The target is a tautomerase from Bacteroidota.

Target sequence: MPYIQLEVRNHYPIETKKALAKAIGKAYAEIMEADIRRITVTIRELGDGSIWRCSEDEPWPAAIMMCDIRSGRPESMREELSKALVLLCNTHLELAVNELNIEFTQHSGDEMYHQWLGRLSDDWKPGGN

Starting minibinder sequence: MTKEEKLQSAKEFAETVSKFLHGILLKAMKDPKVSFKETLAVMRAIIKIEEALAEYVEEVANGN

A model of the two together, with the target as the first chain:
């Protein structure tokens, strides 16, 4: 089950966060060839002083997104998704392009329980869930 | 214009175009007559344009 965790400093109106989550889910489903109903998005509003990107001088409050997904999708799909996610966060939350880092953590399908199948999952394949 | 003034002007141009494109994207996402496939095509176009704008700014920064 794809899980997208966005961690940001600021707080946003609920309708803004709902619109972003909807857009992320649709973009993920289309680009990554996934069922939108299996996508979960969290938006963690950490507040001032709780998220920092380090530098040689002063750390600064940046954003990070963790995408926890099944193994099997090629680099090109993950790259296209990353570009779309950066654009969506810039559009909806006004996060500048350099404010958001995106990390992928990939796991075998058998590290994931698939509720609809009632079993551990398989790796992703074209045309698969 | 100085090199610094040319660079600032290029950055302001890129920012202006980008803000306009993001406004278009927001309108597409809110329009019930626009499918998500159409919205994704807009997103892909914006990504390409913003990559070109970044290249332009970089060329100005390098004195080209």
């Amino acid at each position: 089950m794809p899980y997208i965790q966005l961690e940001v400093r600021n707080h946003y109106p609920i309708e803004t966060k709902k619109a972003l989550a909807k857009a992320i889910g649709k973009a993920y489903a289309e680009i990554m060839e996934a069922d939108i109903r299996r996508i979960t998005v969290t938006i963690r509003e950490l507040g001032d002083g709780s998220i920092w990107r380090c530098s040689e001088d002063e750390p600064w409050p940046a954003a990070i997104m963790m995408c926890d997904i099944r193994s099997g999708r090629p680099e090109s799909m993950r790259e296209e998704l990353s570009k779309a996610l950066v654009l969506l966060c810039n559009t909806h939350l006004e996060l500048a392009v350099n404010e958001l880092n995106i990390e992928f953590t990939q796991h075998s399908g058998d590290e994931m329980y698939h509720q609809w199948l009632g079993r551990l999952s398989d790796d992703w394949k074209p045309g698969g869930n | 214009m100085t090199k610094e003034e040319k660079l600032q002007s290029a950055k302001e141009f890129a920012e202006t175009v980008s803000k306009f494109l993001h406004g278009i994207l927001l309108k597409a996402m809110k329009d019930p007559k626009v499918s998500f496939k159409e919205t994704l095509a807009v997103m892909r176009a914006i990504i390409k344009i913003e990559e070109a704008l970044a290249e332009y700014v970089e060329e100005v920064a390098n004195g080209n």

All structures and binding effects described here are computed predictions, and none has been measured experimentally.

The first mutant carries H22N and L25N in the binder's first helix and is predicted to bind far worse than the starting design, which remains the incumbent. Both original residues rest against target L87 and T91, and H22 also touches target N90 and hydrogen-bonds to T91. Short, polar asparagines probably cover this partly nonpolar surface poorly, although the mutant cannot be placed reliably enough to tell.

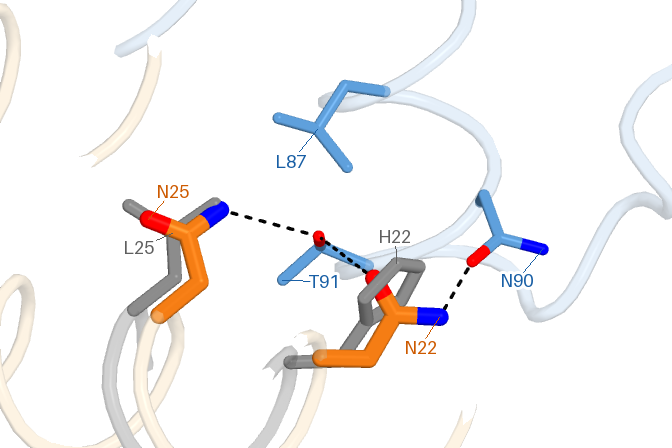
H22N and L25N near target L87, N90 and T91, with old side chains in gray, new ones in orange and target residues in blue. The close-ups each come from a single predicted structure, whose polar contacts are dashed; the discussion ignores those that don't recur across predictions.

Pairing M29V with F36Y gives a large predicted loss. Binder M29 reaches target A23, L88 and H92, while F36, on the second helix, lies against target K26, A27 and E30. The new binding geometry is uncertain. Valine may be too short, or the tyrosine hydroxyl may be hard to accommodate.

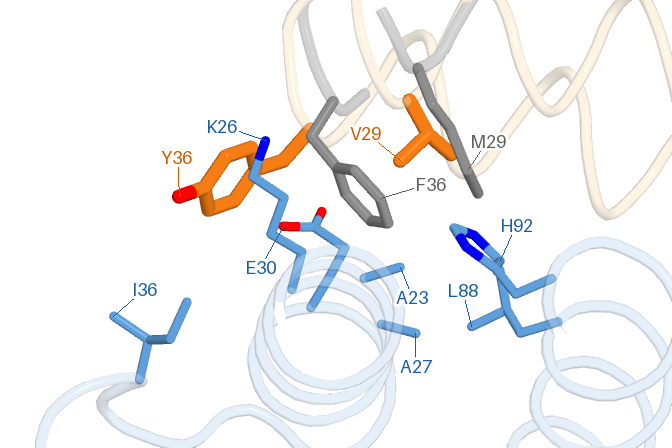
M29V and F36Y with target A23, K26, A27, E30, L88 and H92.

With F20P and M29L, the binder far outperforms the starting design in silico and becomes the incumbent. Position 20 has no persistent target contact before or after. L29 keeps target A23 but gives up L88 and H92, and binder H22 loses target L87. These contacts do not explain the gain. Leucine is less flexible than methionine, and proline may bend the first helix, but neither change can be credited alone.

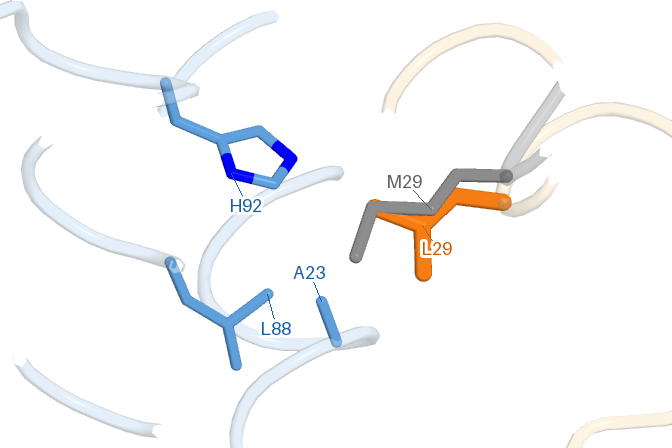
M29L beside target A23, L88 and H92.

The combination of H22L, L25K, K37N and I46V is expected to reduce affinity sharply and is discarded. In the incumbent, H22 hydrogen-bonds to target T91, K37 forms a salt bridge with target E30, and L25 and I46 share target L87. No dependable arrangement emerges for the mutant. Leucine cannot supply that hydrogen bond, nor asparagine that salt bridge, and K25 may bring charge onto a nonpolar patch.

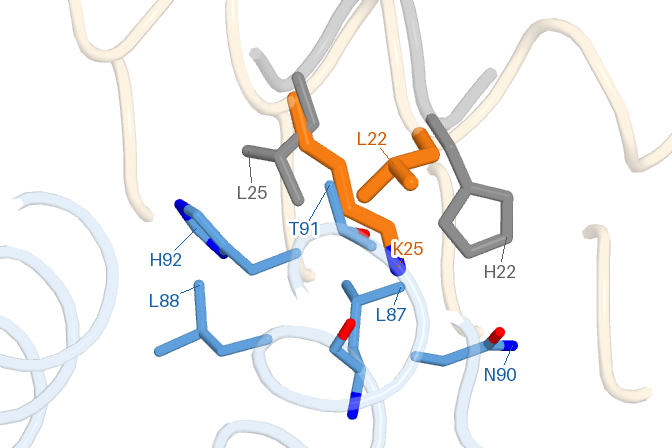
H22L and L25K, overlaid on the incumbent's pose, near target L87, N90 and T91.

L26A together with F36Y is predicted to destabilize the complex greatly, so the incumbent stands. Alanine would lack the reach with which binder L26 covers target T91 and H92, and tyrosine again adds a hydroxyl to the ring beside target K26, A27 and E30. Either could matter, as the mutant's contacts are unresolved.

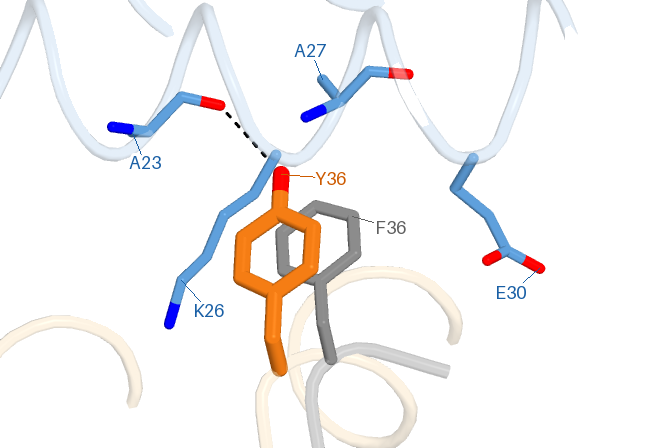
F36Y beside target A23, K26, A27 and E30.

A mutant bearing L29V, L40W, M43I and I47T underperforms severely in silico and is dropped. The replaced residues form a nonpolar strip, with L29 on target A23, L40 on target E30 and I31, M43 on target A84, L87 and L88, and I47 on target K83 and L87. Added bulk, altered branching and a polar threonine plausibly spoil this fit, though no trustworthy pose shows how.

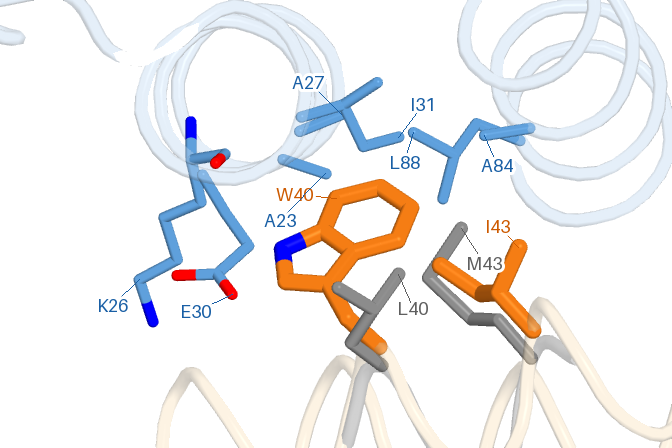
L40W and M43I among target E30, I31, A84 and L88.

Introducing H22N, F36Y, K37R and I47Y also produces a large predicted loss, leaving the incumbent in place. The mutant's placement is unclear. Arginine could in principle preserve the salt bridge to target E30, but tyrosine may crowd the site of binder I47 against target K83 and L87. The other two changes have already appeared in unfavorable combinations.

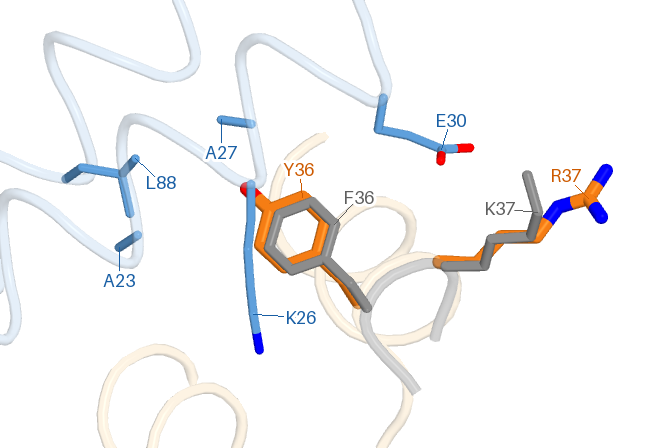
F36Y and K37R near target K26, A27 and E30.

The set S9E, S18T, A41K and R44K yields a predicted gain, and all four changes pass into the new incumbent. Binder positions 9, 18 and 41 make no lasting target contact in either form. K44 retains the salt bridge that arginine made with target E80, while binder H22 loses its hydrogen bond to target T91. The contacts offer no clear explanation; altered helix stability or surface charge may contribute.

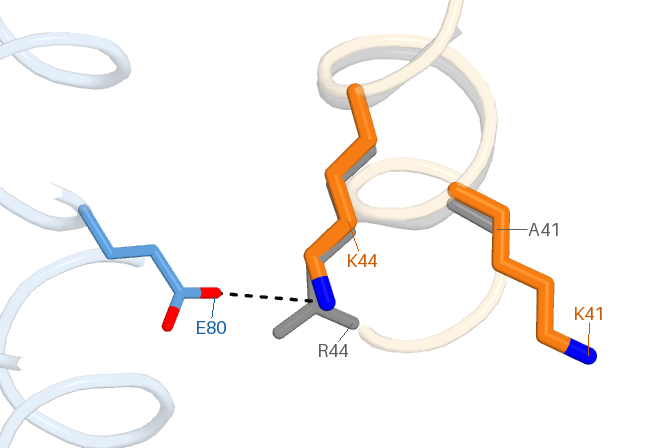
R44K and A41K with target E80.

Adding E15R, A54D, E59K and G63N is expected to reduce affinity, and none is retained. These binder positions, spread over both helices and a loop, have no consistent contact with the target before or after, so the cause may be indirect. Binder H22 regains its hydrogen bond to target T91, suggesting that this bond alone does not decide which design is favored.

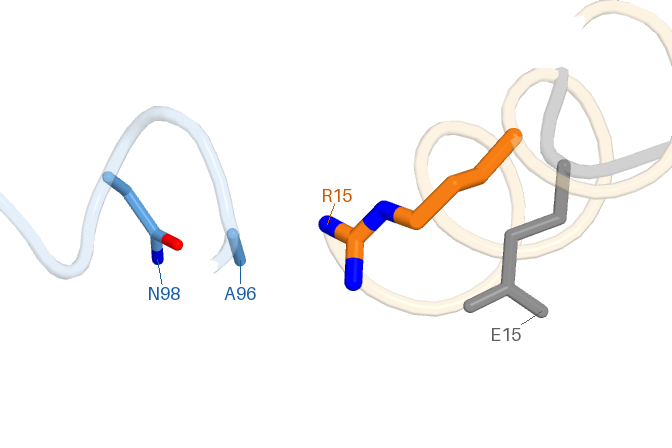
E15R with target A96 and N98.

A large predicted loss follows from L25A, K44N, E50Y and E51D, which are set aside. The incumbent's L25 covers target L87 and T91, its K44 and E51 pair with target E80 and K83 respectively, and its E50 only grazes L87. Without a reliable pose the cause is conjectural, but the changes shrink a nonpolar contact, neutralize one salt-bridge partner and shorten another.

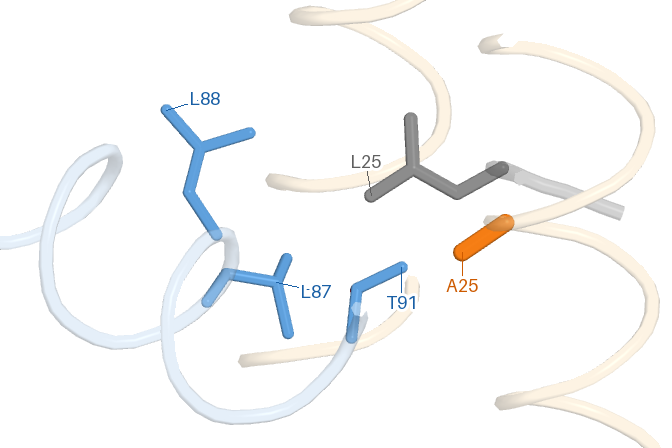
L25A facing target L87, L88 and T91.

The mutant with L26Y, L29T, F36L and L40M is predicted to bind much worse and is not kept. The original side chains span the target from T91 and H92, past A23 and A27, to E30 and I31. Where their replacements sit is uncertain. Three remain largely hydrophobic, so shape may matter here, though the polar threonine could also account for the loss.

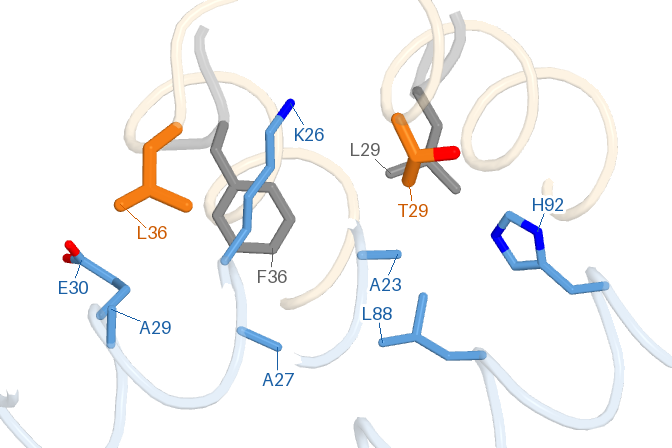
F36L and L29T near target A23, K26, A27, E30 and H92.

Combining L29I, K37R, L40R and I46V is predicted to destabilize the complex strongly, and the incumbent is unchanged. I29 and V46 still touch target A23 and L87 respectively. R40 stays against target E30 and I31 and gains salt bridges to E30 and E80, while R37 touches E30 without its predecessor's bridge. Binder H22 gains a hydrogen bond to target N90, and binder L25 loses target T91. The new ion pairs may not repay the cost of partly burying a charge beside I31.

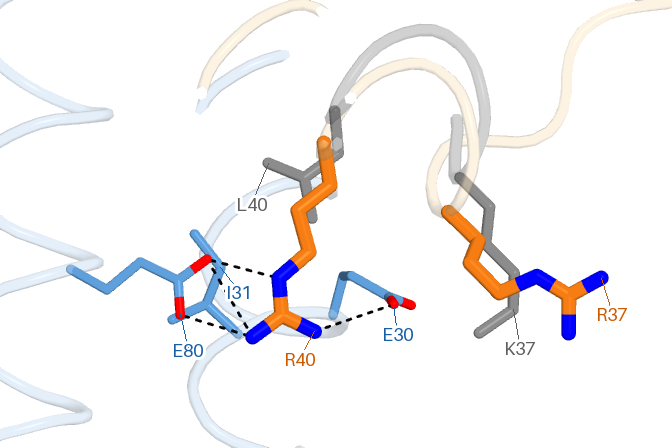
L40R and K37R with target E30, I31 and E80.

With I47L and E51Y, the binder underperforms by a wide margin in silico, so neither is adopted. L47 keeps target K83 but trades L87 for V97. Y51 gives up the salt bridge to K83, instead contacting target V97 and N98 and hydrogen-bonding to the V97 backbone. Binder H22, K44 and E50 add interactions with target N90, E80 and V97 respectively. These additions apparently do not replace the original hold on K83 and L87.

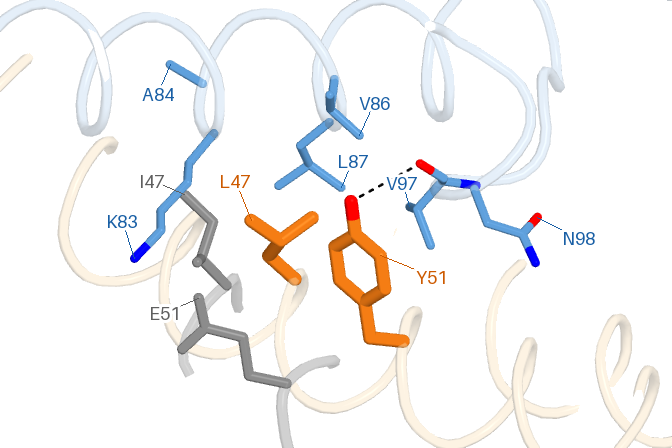
I47L and E51Y near target K83, L87, V97 and N98.

Together, L26T, L29V, F36L and K44V are expected to reduce affinity greatly and are rejected. The bound arrangement is undetermined, but valine cannot maintain the salt bridge to target E80. The smaller residues at binder positions 26, 29 and 36 probably also leave gaps over target T91, A23 and A27.

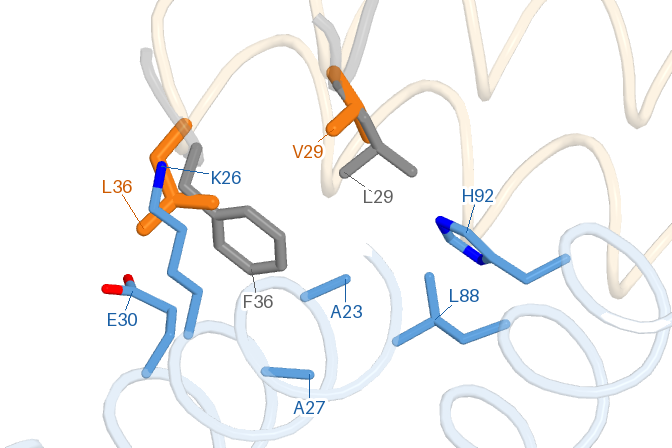
F36L and L29V, overlaid on the incumbent's pose, with target A23, K26, A27 and E30.

The pair K37F and L40F brings a large predicted loss and is not carried forward. Both original residues lie against target E30, with K37 pairing with its charge and L40 extending to target I31. Although the mutant has no well-defined pose, two rigid rings seem poorly suited to an acidic residue deprived of its partner.

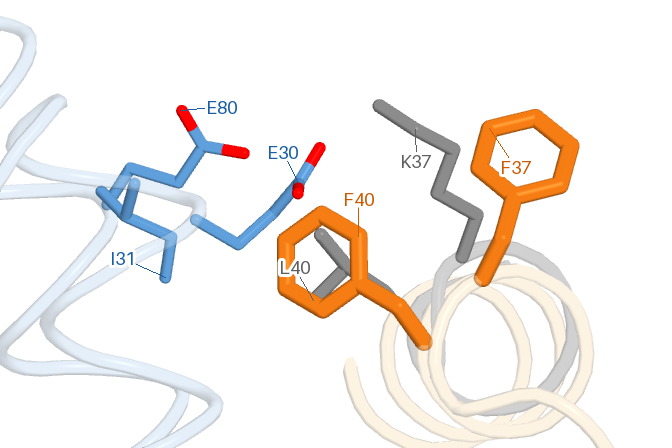
K37F and L40F beside target E30, I31 and E80.

A binder carrying L29N, K37R, L40F and E50Y is predicted to bind far worse, and the incumbent holds. Its contacts cannot be assigned with confidence. Asparagine puts a polar amide where leucine met target A23, and phenylalanine may again be too bulky near target E30 and I31. Binder E50 only brushes target L87, so its old contact explains little.

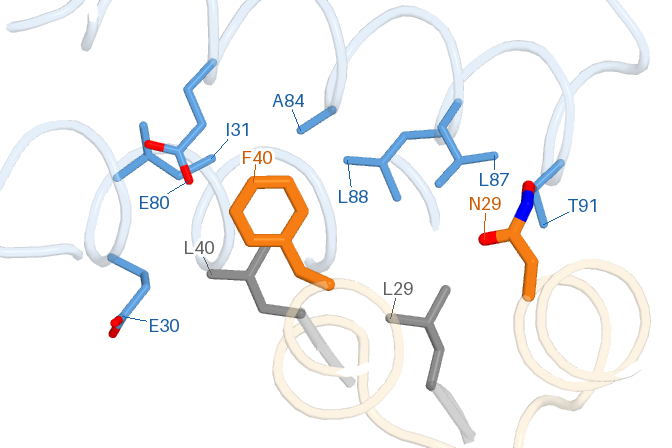
L40F and L29N with target E30, I31, A84, L87 and L88.

The mutant combining L26V, F36A, L40K and K44Q underperforms heavily in silico and is discarded. V26 only skims target T91, and A36 scarcely reaches target K26 and E30. K40 stays beside target E30 and I31 and forms a salt bridge with E80, to which Q44 now hydrogen-bonds. Binder L29 gains a backbone hydrogen bond to target K26 and binder M43 reaches target A27, but binder L25 loses T91 and K37 its bridge to E30. New polar contacts appear to be a poor exchange for close nonpolar packing.

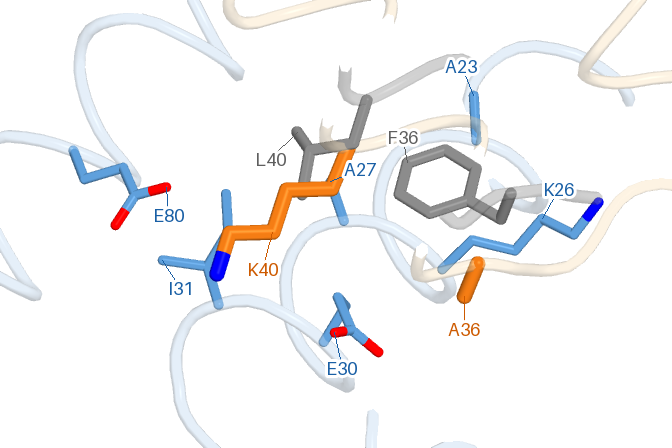
L40K and F36A among target K26, A27, E30, I31 and E80.

The best design overall carries S9E, S18T, F20P, M29L, A41K and R44K. It has a confidently modelled interface and is predicted to bind far better than the starting design.

Final sequence: MTKEEKLQEAKEFAETVTKPLHGILLKALKDPKVSFKETLKVMKAIIKIEEALAEYVEEVANGN

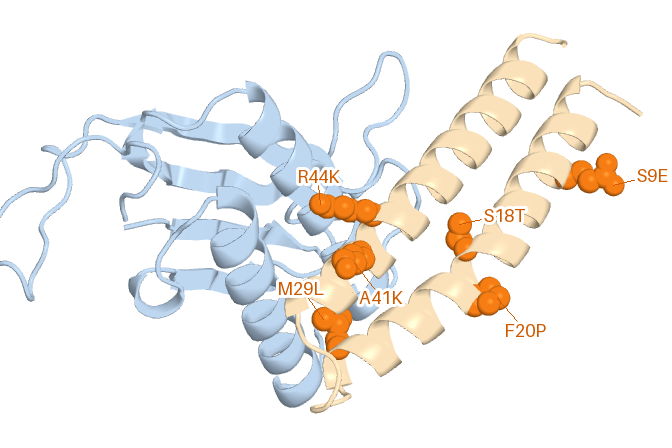
The final complex, with the target in pale blue, the binder in pale orange and side chains that differ from the start as orange spheres.

Against this target, the predictions favor a closely fitted nonpolar face on the binder. L25, M43, I46 and I47 surround target L87, while H22 and L26 cover target N90, T91 and H92. Leucine at binder position 29 meets target A23, phenylalanine at 36 lies along target K26, A27 and E30, and leucine at 40 reaches target I31. Complementary charges border this face, with lysines at binder positions 37 and 44 for target E30 and E80, and glutamate at 51 for target K83.

The predictions disfavor combinations that shrink, enlarge or add polarity to the nonpolar side chains, or that remove the bordering salt bridges, even when new contacts form elsewhere. Both predicted gains pair a conservative interface change with changes away from the contact surface. Because every mutant carries several changes, these preferences are inferred from combinations and remain uncertain for any single residue.